Biochemist: The target is an anti-sigma factor antagonist: MDRQHIGSAQPARLRVEVRTVDGRSELLIPVGELDHHTAELLRAPLDSALDAGRSRLVVDCSGLGFCDSTGLNVLLGARLRADAAGGGVHLVAMRPAVARVFHITGAEAVFTLHDTLGTALPG

The starting minibinder is: QFFRFFLSSSSRRAFERRAERIVRRIKYYKERGDEEGLKKLVEKVVRNNPELFMYVAYILLNQ

Predicted starting complex, target first:
């Protein structure tokens, strides 16, 4: 049984764990596939963090197996808002297939990329 | 999806042509290794028209 509130629904191909790091920073951990069917599952918590005043968003991509143009736009939208608030979006541990999506589109140019969480978390 | 915004076929074609031009510019900057030009282009498109960039990304990923 899914622990948190998804008892009877069809299993989503994406789930997102959210952890508040401090007053300005939030860690989001998407696991699965980020595409036009699942995009809202990541967009909603990103928007919630920004609405709460947390403008430094850290997205741990180590469990992210797929990302299409819709998924990319979710992250770009969050980046736009985070930058406007004086923060930014940090992408961590992208797998090669997802990293290629960011490279092919040129979107990697607008994010801060990290190999590990340690370099992405405030410290 | 991409077409909910369009009121006419000429409006759709204009949107598509703009996207194709941006695709060519992205490829141009990448071929030359012009990272600064690429950053400025992507930032500008995303800031001004995020749906346009979503379509640009779609084109690039489906070639």
């Amino acid at each position: 049984m899914d622990r948190q509130h998804i008892g009877s629904a069809q299993p989503a191909r994406l789930r997102v764990e959210v952890r508040t790091v401090d007053g300005r920073s939030e860690l989001l951990i998407p696991v699965g596939e980020l595409d036009h069917h699942t995009a809202e599952l990541l967009r909603a918590p990103l928007d919630s963090a920004l609405d709460a005043g947390r403008s430094r968003l850290v997205v741990d991509c180590s469990g992210l197996g797929f990302c299409d143009s819709t998924g990319l736009n979710v992250l770009l939208g969050a980046r736009l808002r985070a930058d406007a608030a004086g923060g930014g979006v940090h992408l961590v541990a992208m797998r090669p297939a997802v990293a290629r999506v960011f490279h092919i589109t040129g979107a990697e140019a607008v994010f801060t990329l990290h190999d590990t969480l340690g370099t992405a978390l405030p410290g | 999806q991409f077409f909910r915004f369009f009121l006419s076929s000429s409006s759709r074609r204009a949107f598509e042509r703009r996207a194709e031009r941006i695709v060519r510019r992205i490829k141009y900057y990448k071929e030359r290794g012009d990272e600064e030009g690429l950053k400025k282009l992507v930032e500008k498109v995303v800031r001004n028209n995020p749906e346009l960039f979503m379509y640009v990304a779609y084109i690039l990923l489906n070639q």

All structures and outcomes here are computed predictions, not measurements. What does K39I/V46L/F53W do?

Structural biologist: Predicted affinity decreases sharply. Each new side chain keeps its old partner and reaches further, Ile39 to target Val110, Leu46 to Leu80 and Trp53 to Thr105. But the binder's Glu43, Pro50 and Ala57 lose contacts. Extra bulk may disturb the fit, though no single change can be blamed.

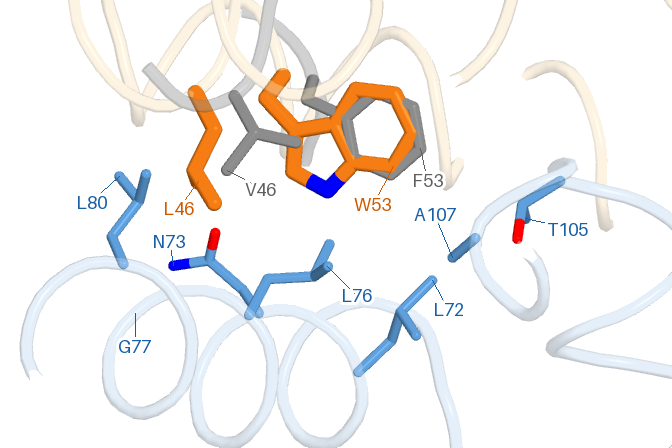
F53W and V46L, with old side chains gray, new ones orange, and target residues including Leu76, Leu80 and Thr105 blue. Dashes in these pictures mark polar contacts in a single prediction; the text goes by what most predictions agree on, which may be fewer bonds.

Biochemist: What about K30V in the starting design?

Structural biologist: The calculation disfavors it. Lys30, in the binder's first helix, hydrogen-bonds to the backbone of target His103, whereas valine only rests against that residue. The backbone hydrogen bond from binder Pro50 to target Asn73 also disappears.

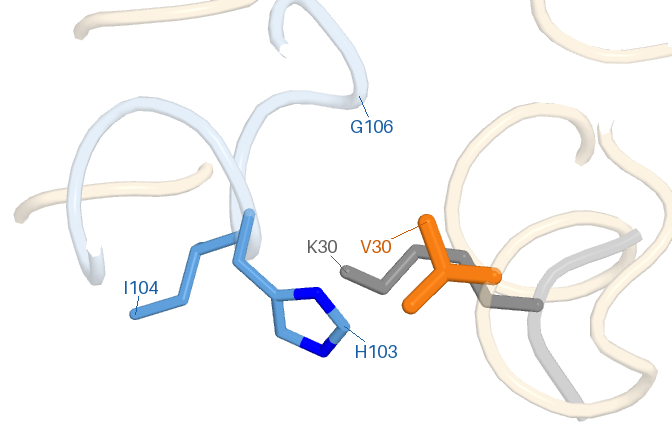
K30V beside target His103, Ile104 and Gly106.

Biochemist: And A57P, in the third helix?

Structural biologist: Computed binding goes down steeply. The residue stays against target Thr105 but trades Ser69 for Leu72, and binder Glu43 loses its salt bridge to target Arg79. Proline lacks the amide hydrogen a helix needs, so it probably distorts this one.

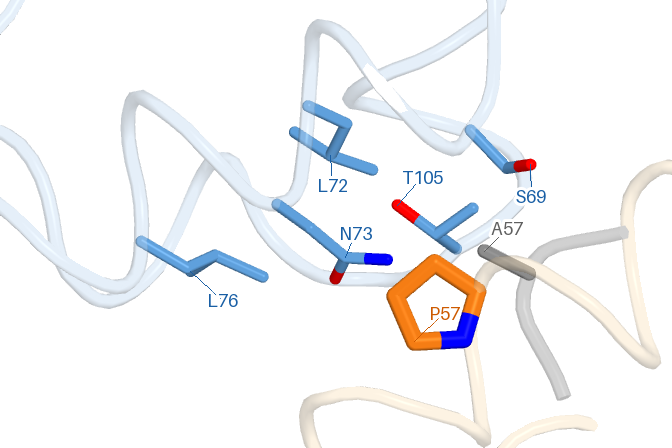
A57P with target Ser69, Leu72 and Thr105.

Biochemist: How does K39L fare?

Structural biologist: It is far less likely to bind, by the model. Lys39, in the second helix, lies against target Ala109. With leucine, the binder cannot be placed reliably, so contacts offer no explanation.

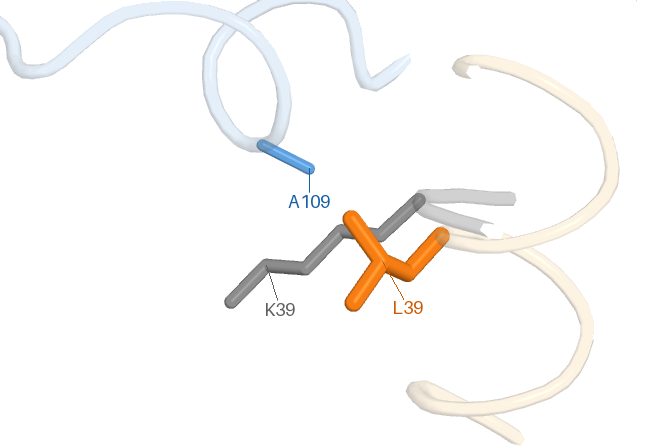
K39L next to target Ala109.

Biochemist: What if E43K reverses a charge on that helix?

Structural biologist: Predicted affinity is about the same. Glu43 pairs with target Arg79 and touches Val110, while lysine only grazes Ala109 and Val110. The salt bridge looks dispensable, and the starting sequence remains the working design.

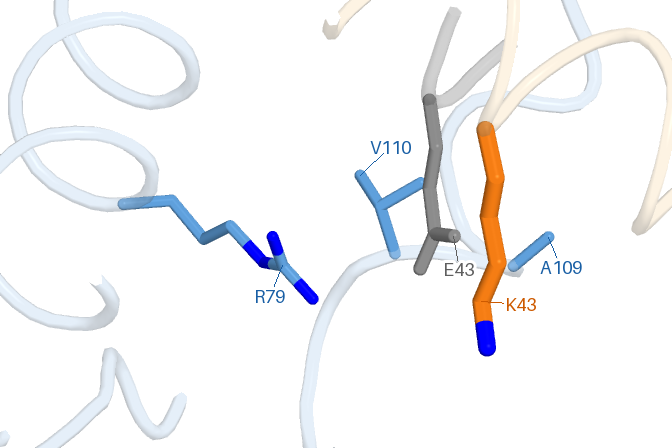
E43K with target Arg79, Ala109 and Val110.

Biochemist: And I26Y, in the first helix?

Structural biologist: It is predicted to destabilize the complex. Ile26 hardly reaches target Ile104 and Thr105, whereas tyrosine hydrogen-bonds to the backbone of Ile104 and Gly106. However, binder Leu38, Val42 and Glu43 lose contacts, suggesting that the ring displaces the second helix.

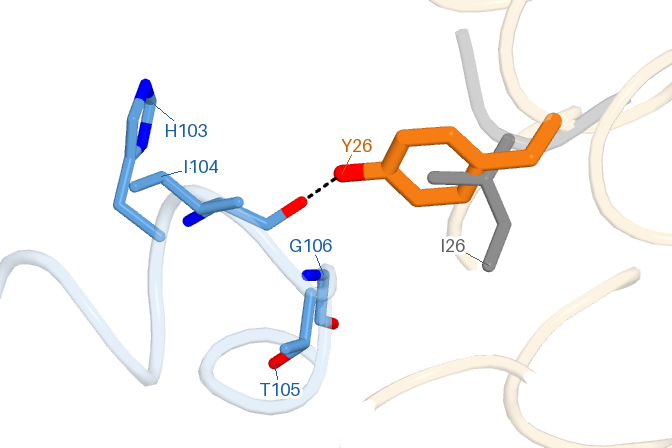
I26Y near target Ile104, Thr105 and Gly106.

Biochemist: What does R47K do?

Structural biologist: Computed binding holds steady. Either side chain leans from the second helix onto target Leu80, presumably through its hydrocarbon stem. Binder Pro50 again loses its hydrogen bond, here without evident cost.

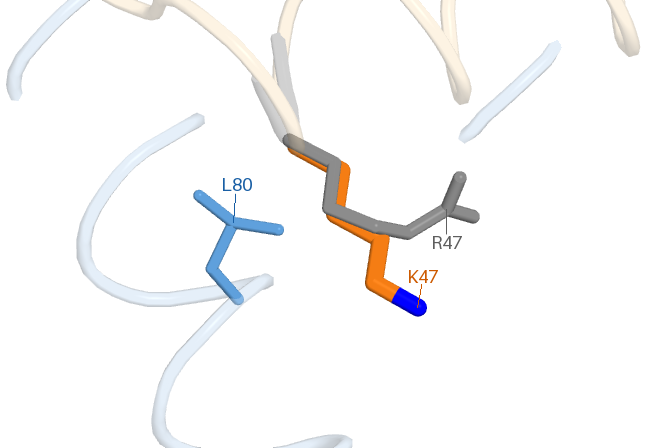
R47K beside target Leu80.

Biochemist: How about the design with E43I/F53R/M54I?

Structural biologist: It is strongly disfavored by the calculation, with no dependable binding geometry. Besides Glu43, it replaces Phe53, which covers target Leu76, and Met54, which meets target Ser69 and Asn73. A charge facing Leu76 could be costly, but that change isn't isolated.

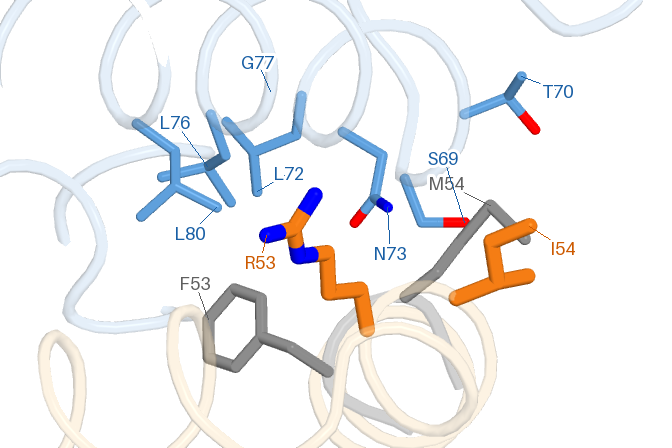
M54I and F53R laid onto the earlier design's pose, near target Ser69, Asn73 and Leu76.

Biochemist: And L7M?

Structural biologist: The calculation has no real preference. This binder loop position makes no lasting target contact with either side chain.

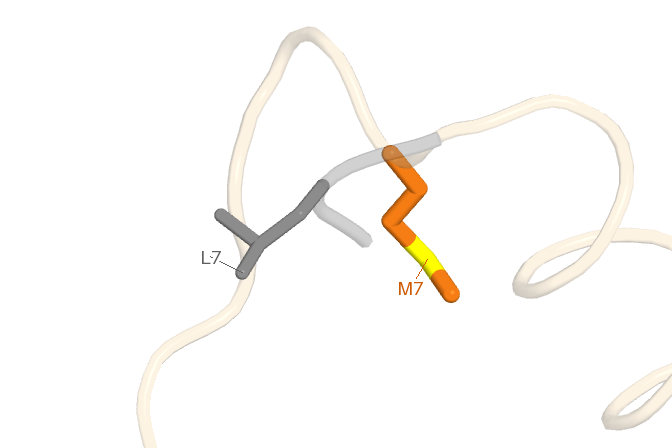
L7M, with the old binder laid onto the new pose and no target residue close enough to draw.

Biochemist: What happens with I26L/R47Y/M54L?

Structural biologist: There is a large decrease in predicted affinity. Originally, Ile26 skims target Ile104 and Thr105, Arg47 meets Leu80, and Met54 meets Ser69 and Asn73. The new complex is too uncertain to show which change matters.

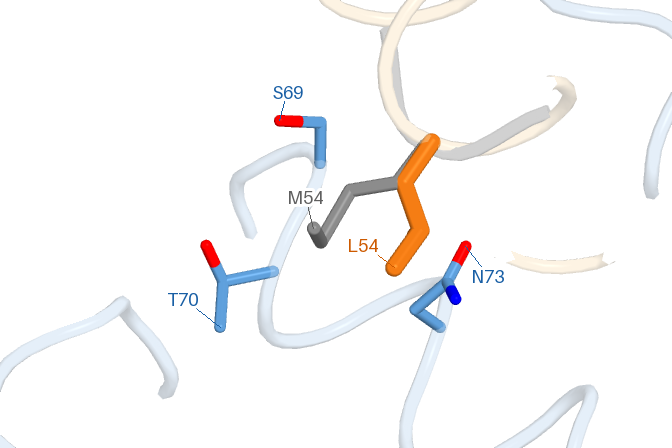
M54L laid onto the earlier design's pose, with target Ser69, Thr70 and Asn73.

Biochemist: And E51D, in the third helix?

Structural biologist: It is about as likely to bind, by the model. Neither acid engages the target consistently, so shortening the side chain probably matters little.

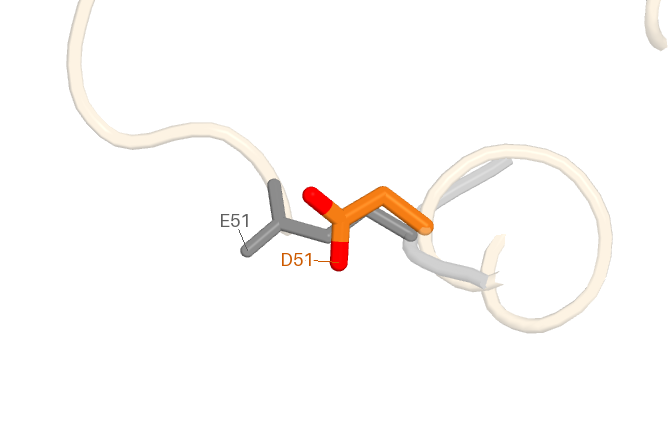
E51D, with no target residue near enough to draw.

Biochemist: What about Q1H/K30S/L61S?

Structural biologist: Computed binding goes far down, and no credible arrangement emerges. Gln1 has no regular partner, but Lys30 bonds to target His103, and Leu61, in the third helix, nestles among target Ser69, Val101, Ile104 and Thr105. Small, polar serine would cover that largely nonpolar patch poorly, though the effects can't be separated.

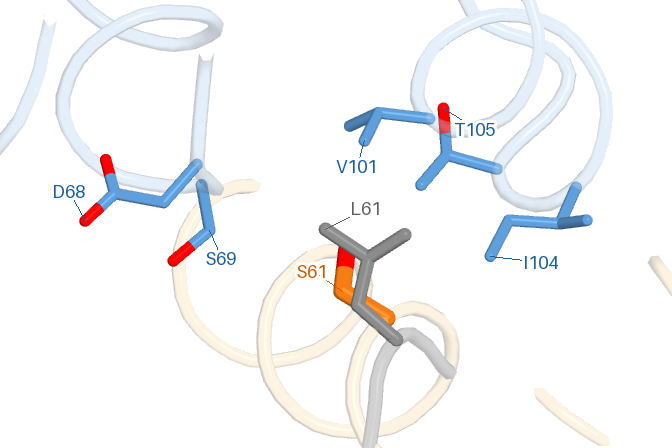
L61S among target Ser69, Val101, Ile104 and Thr105.

Biochemist: What about M54Q?

Structural biologist: Predicted affinity increases, and this becomes the working design. From the third helix, methionine simply lies against target Ser69 and Asn73. Glutamine keeps those contacts and adds hydrogen bonds to Thr70 and Asn73. An amide of similar reach seems a better match for this polar patch.

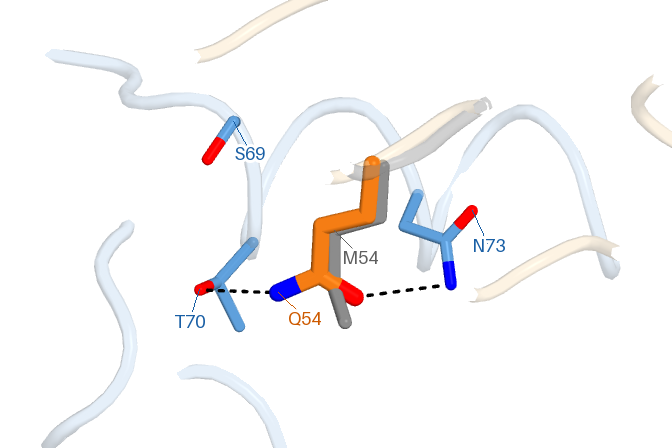
M54Q with target Ser69, Thr70 and Asn73.

Biochemist: On that background, what does K30P/K39L/E43Y do?

Structural biologist: It is predicted to destabilize the complex greatly. The old residues contact target His103, Ala109 and Arg79, respectively, and the new ones can't be located with confidence. Proline may disrupt the first helix, and K39L alone is already strongly disfavored in the starting design.

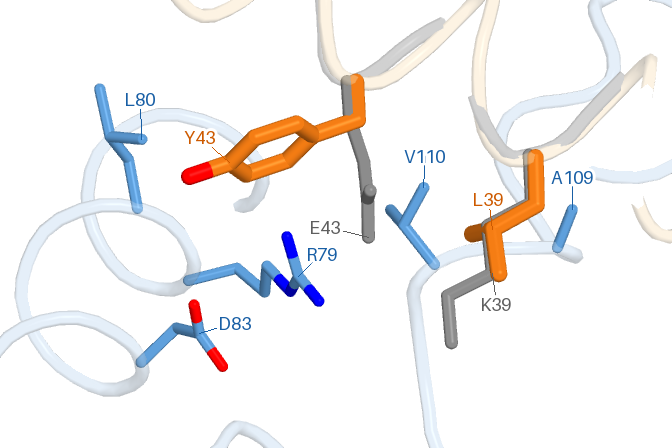
E43Y and K39L laid onto the earlier design's pose, near target Arg79, Ala109 and Val110.

Biochemist: And Q54E?

Structural biologist: Predicted affinity barely moves, so Gln54 stays. Glutamate also hydrogen-bonds to target Thr70 and Asn73, suggesting that those bonds matter more than charge here.

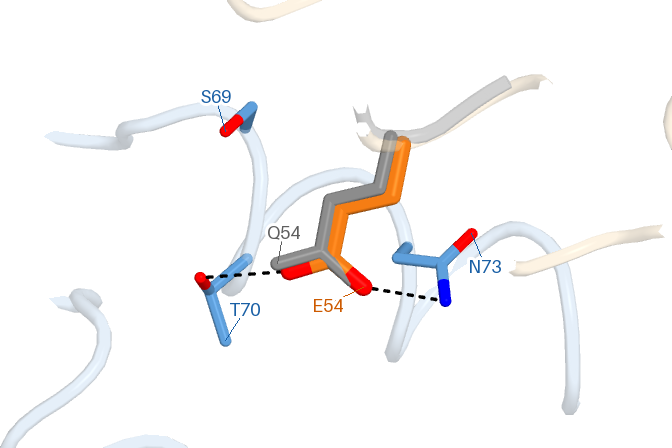
Q54E with target Ser69, Thr70 and Asn73.

Biochemist: How does E35R compare with the working design?

Structural biologist: It is neither favored nor disfavored by the calculation. Glu35, in the second helix, has no persistent target partner, and arginine only brushes target Glu108, apparently too lightly for the opposite charges to help.

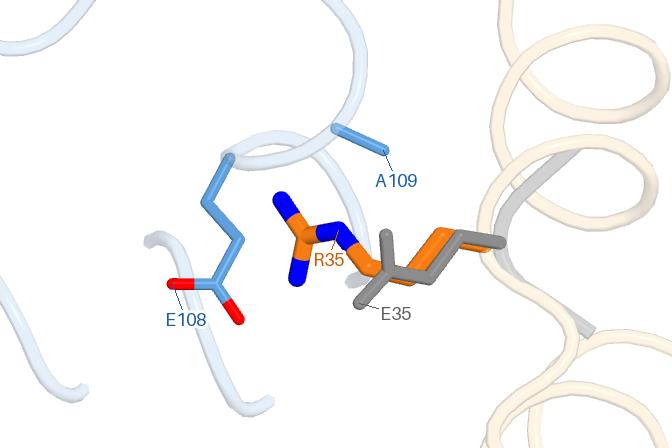
E35R near target Glu108 and Ala109.

Biochemist: And E43V?

Structural biologist: Computed binding stays level, and Glu43 is retained. Valine keeps the contact with target Val110 while giving up the Arg79 salt bridge, another sign that this pairing contributes little.

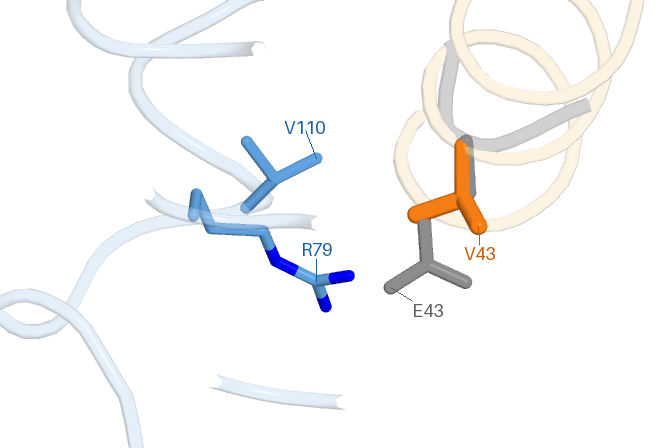
E43V with target Arg79 and Val110.

Biochemist: What does K30V/L38T/V46S do?

Structural biologist: The calculation favors it, and all three changes are kept. Val30 touches target His103 without lysine's hydrogen bond. In the second helix, Thr38 keeps leucine's contact with target Gly106 and adds Ala109. Val46 rests on target Leu76, whereas serine only skims Leu76 and Arg79. These contacts don't clearly explain the gain. K30V alone is disfavored in the starting design, so its effect may depend on context, or its companions may outweigh it.

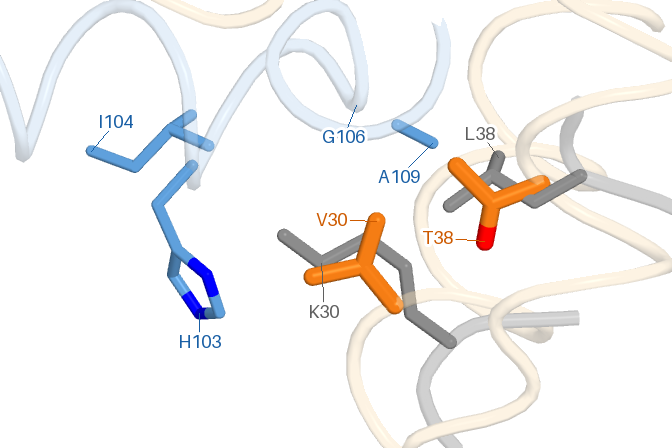
K30V and L38T with target His103, Gly106 and Ala109.

Biochemist: Which design is best overall?

Structural biologist: The one carrying K30V/L38T/V46S/M54Q. Its predicted affinity is far above the starting design's, and its interface is modelled with confidence.

Its sequence is: QFFRFFLSSSSRRAFERRAERIVRRIKYYVERGDEEGTKKLVEKVSRNNPELFQYVAYILLNQ

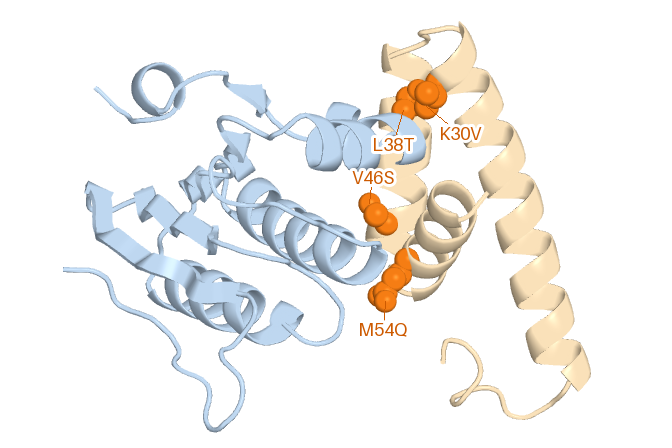
The whole final complex, with the target pale blue, the binder pale orange and side chains that differ from the start as orange spheres.

Biochemist: So what does this target want from a binder?

Structural biologist: The predictions favor an interface carried mainly by the binder's second and third helices. The clearest preference is glutamine or glutamate at position 54, hydrogen-bonding to target Thr70 and Asn73. Nonpolar contacts accompany it: binder Phe53 on target Leu76, Val42 on Gly106 and Val110, Ala57 and Leu60 on Thr105, and Leu61 on Val101 and Ile104. Binder Val30, Thr38 and Ser46 are favored as a set.

Position 43 tolerates glutamate, lysine or valine, and position 47 takes arginine or lysine against target Leu80. The calculations favor keeping lysine over leucine at 39 and avoiding proline at 57 and tyrosine at 26. Less certainly, since those changes come in groups, they argue against tryptophan or arginine at 53 and serine at 61. A larger side chain that gains contacts can still lower predicted affinity when other parts of the binder lose theirs.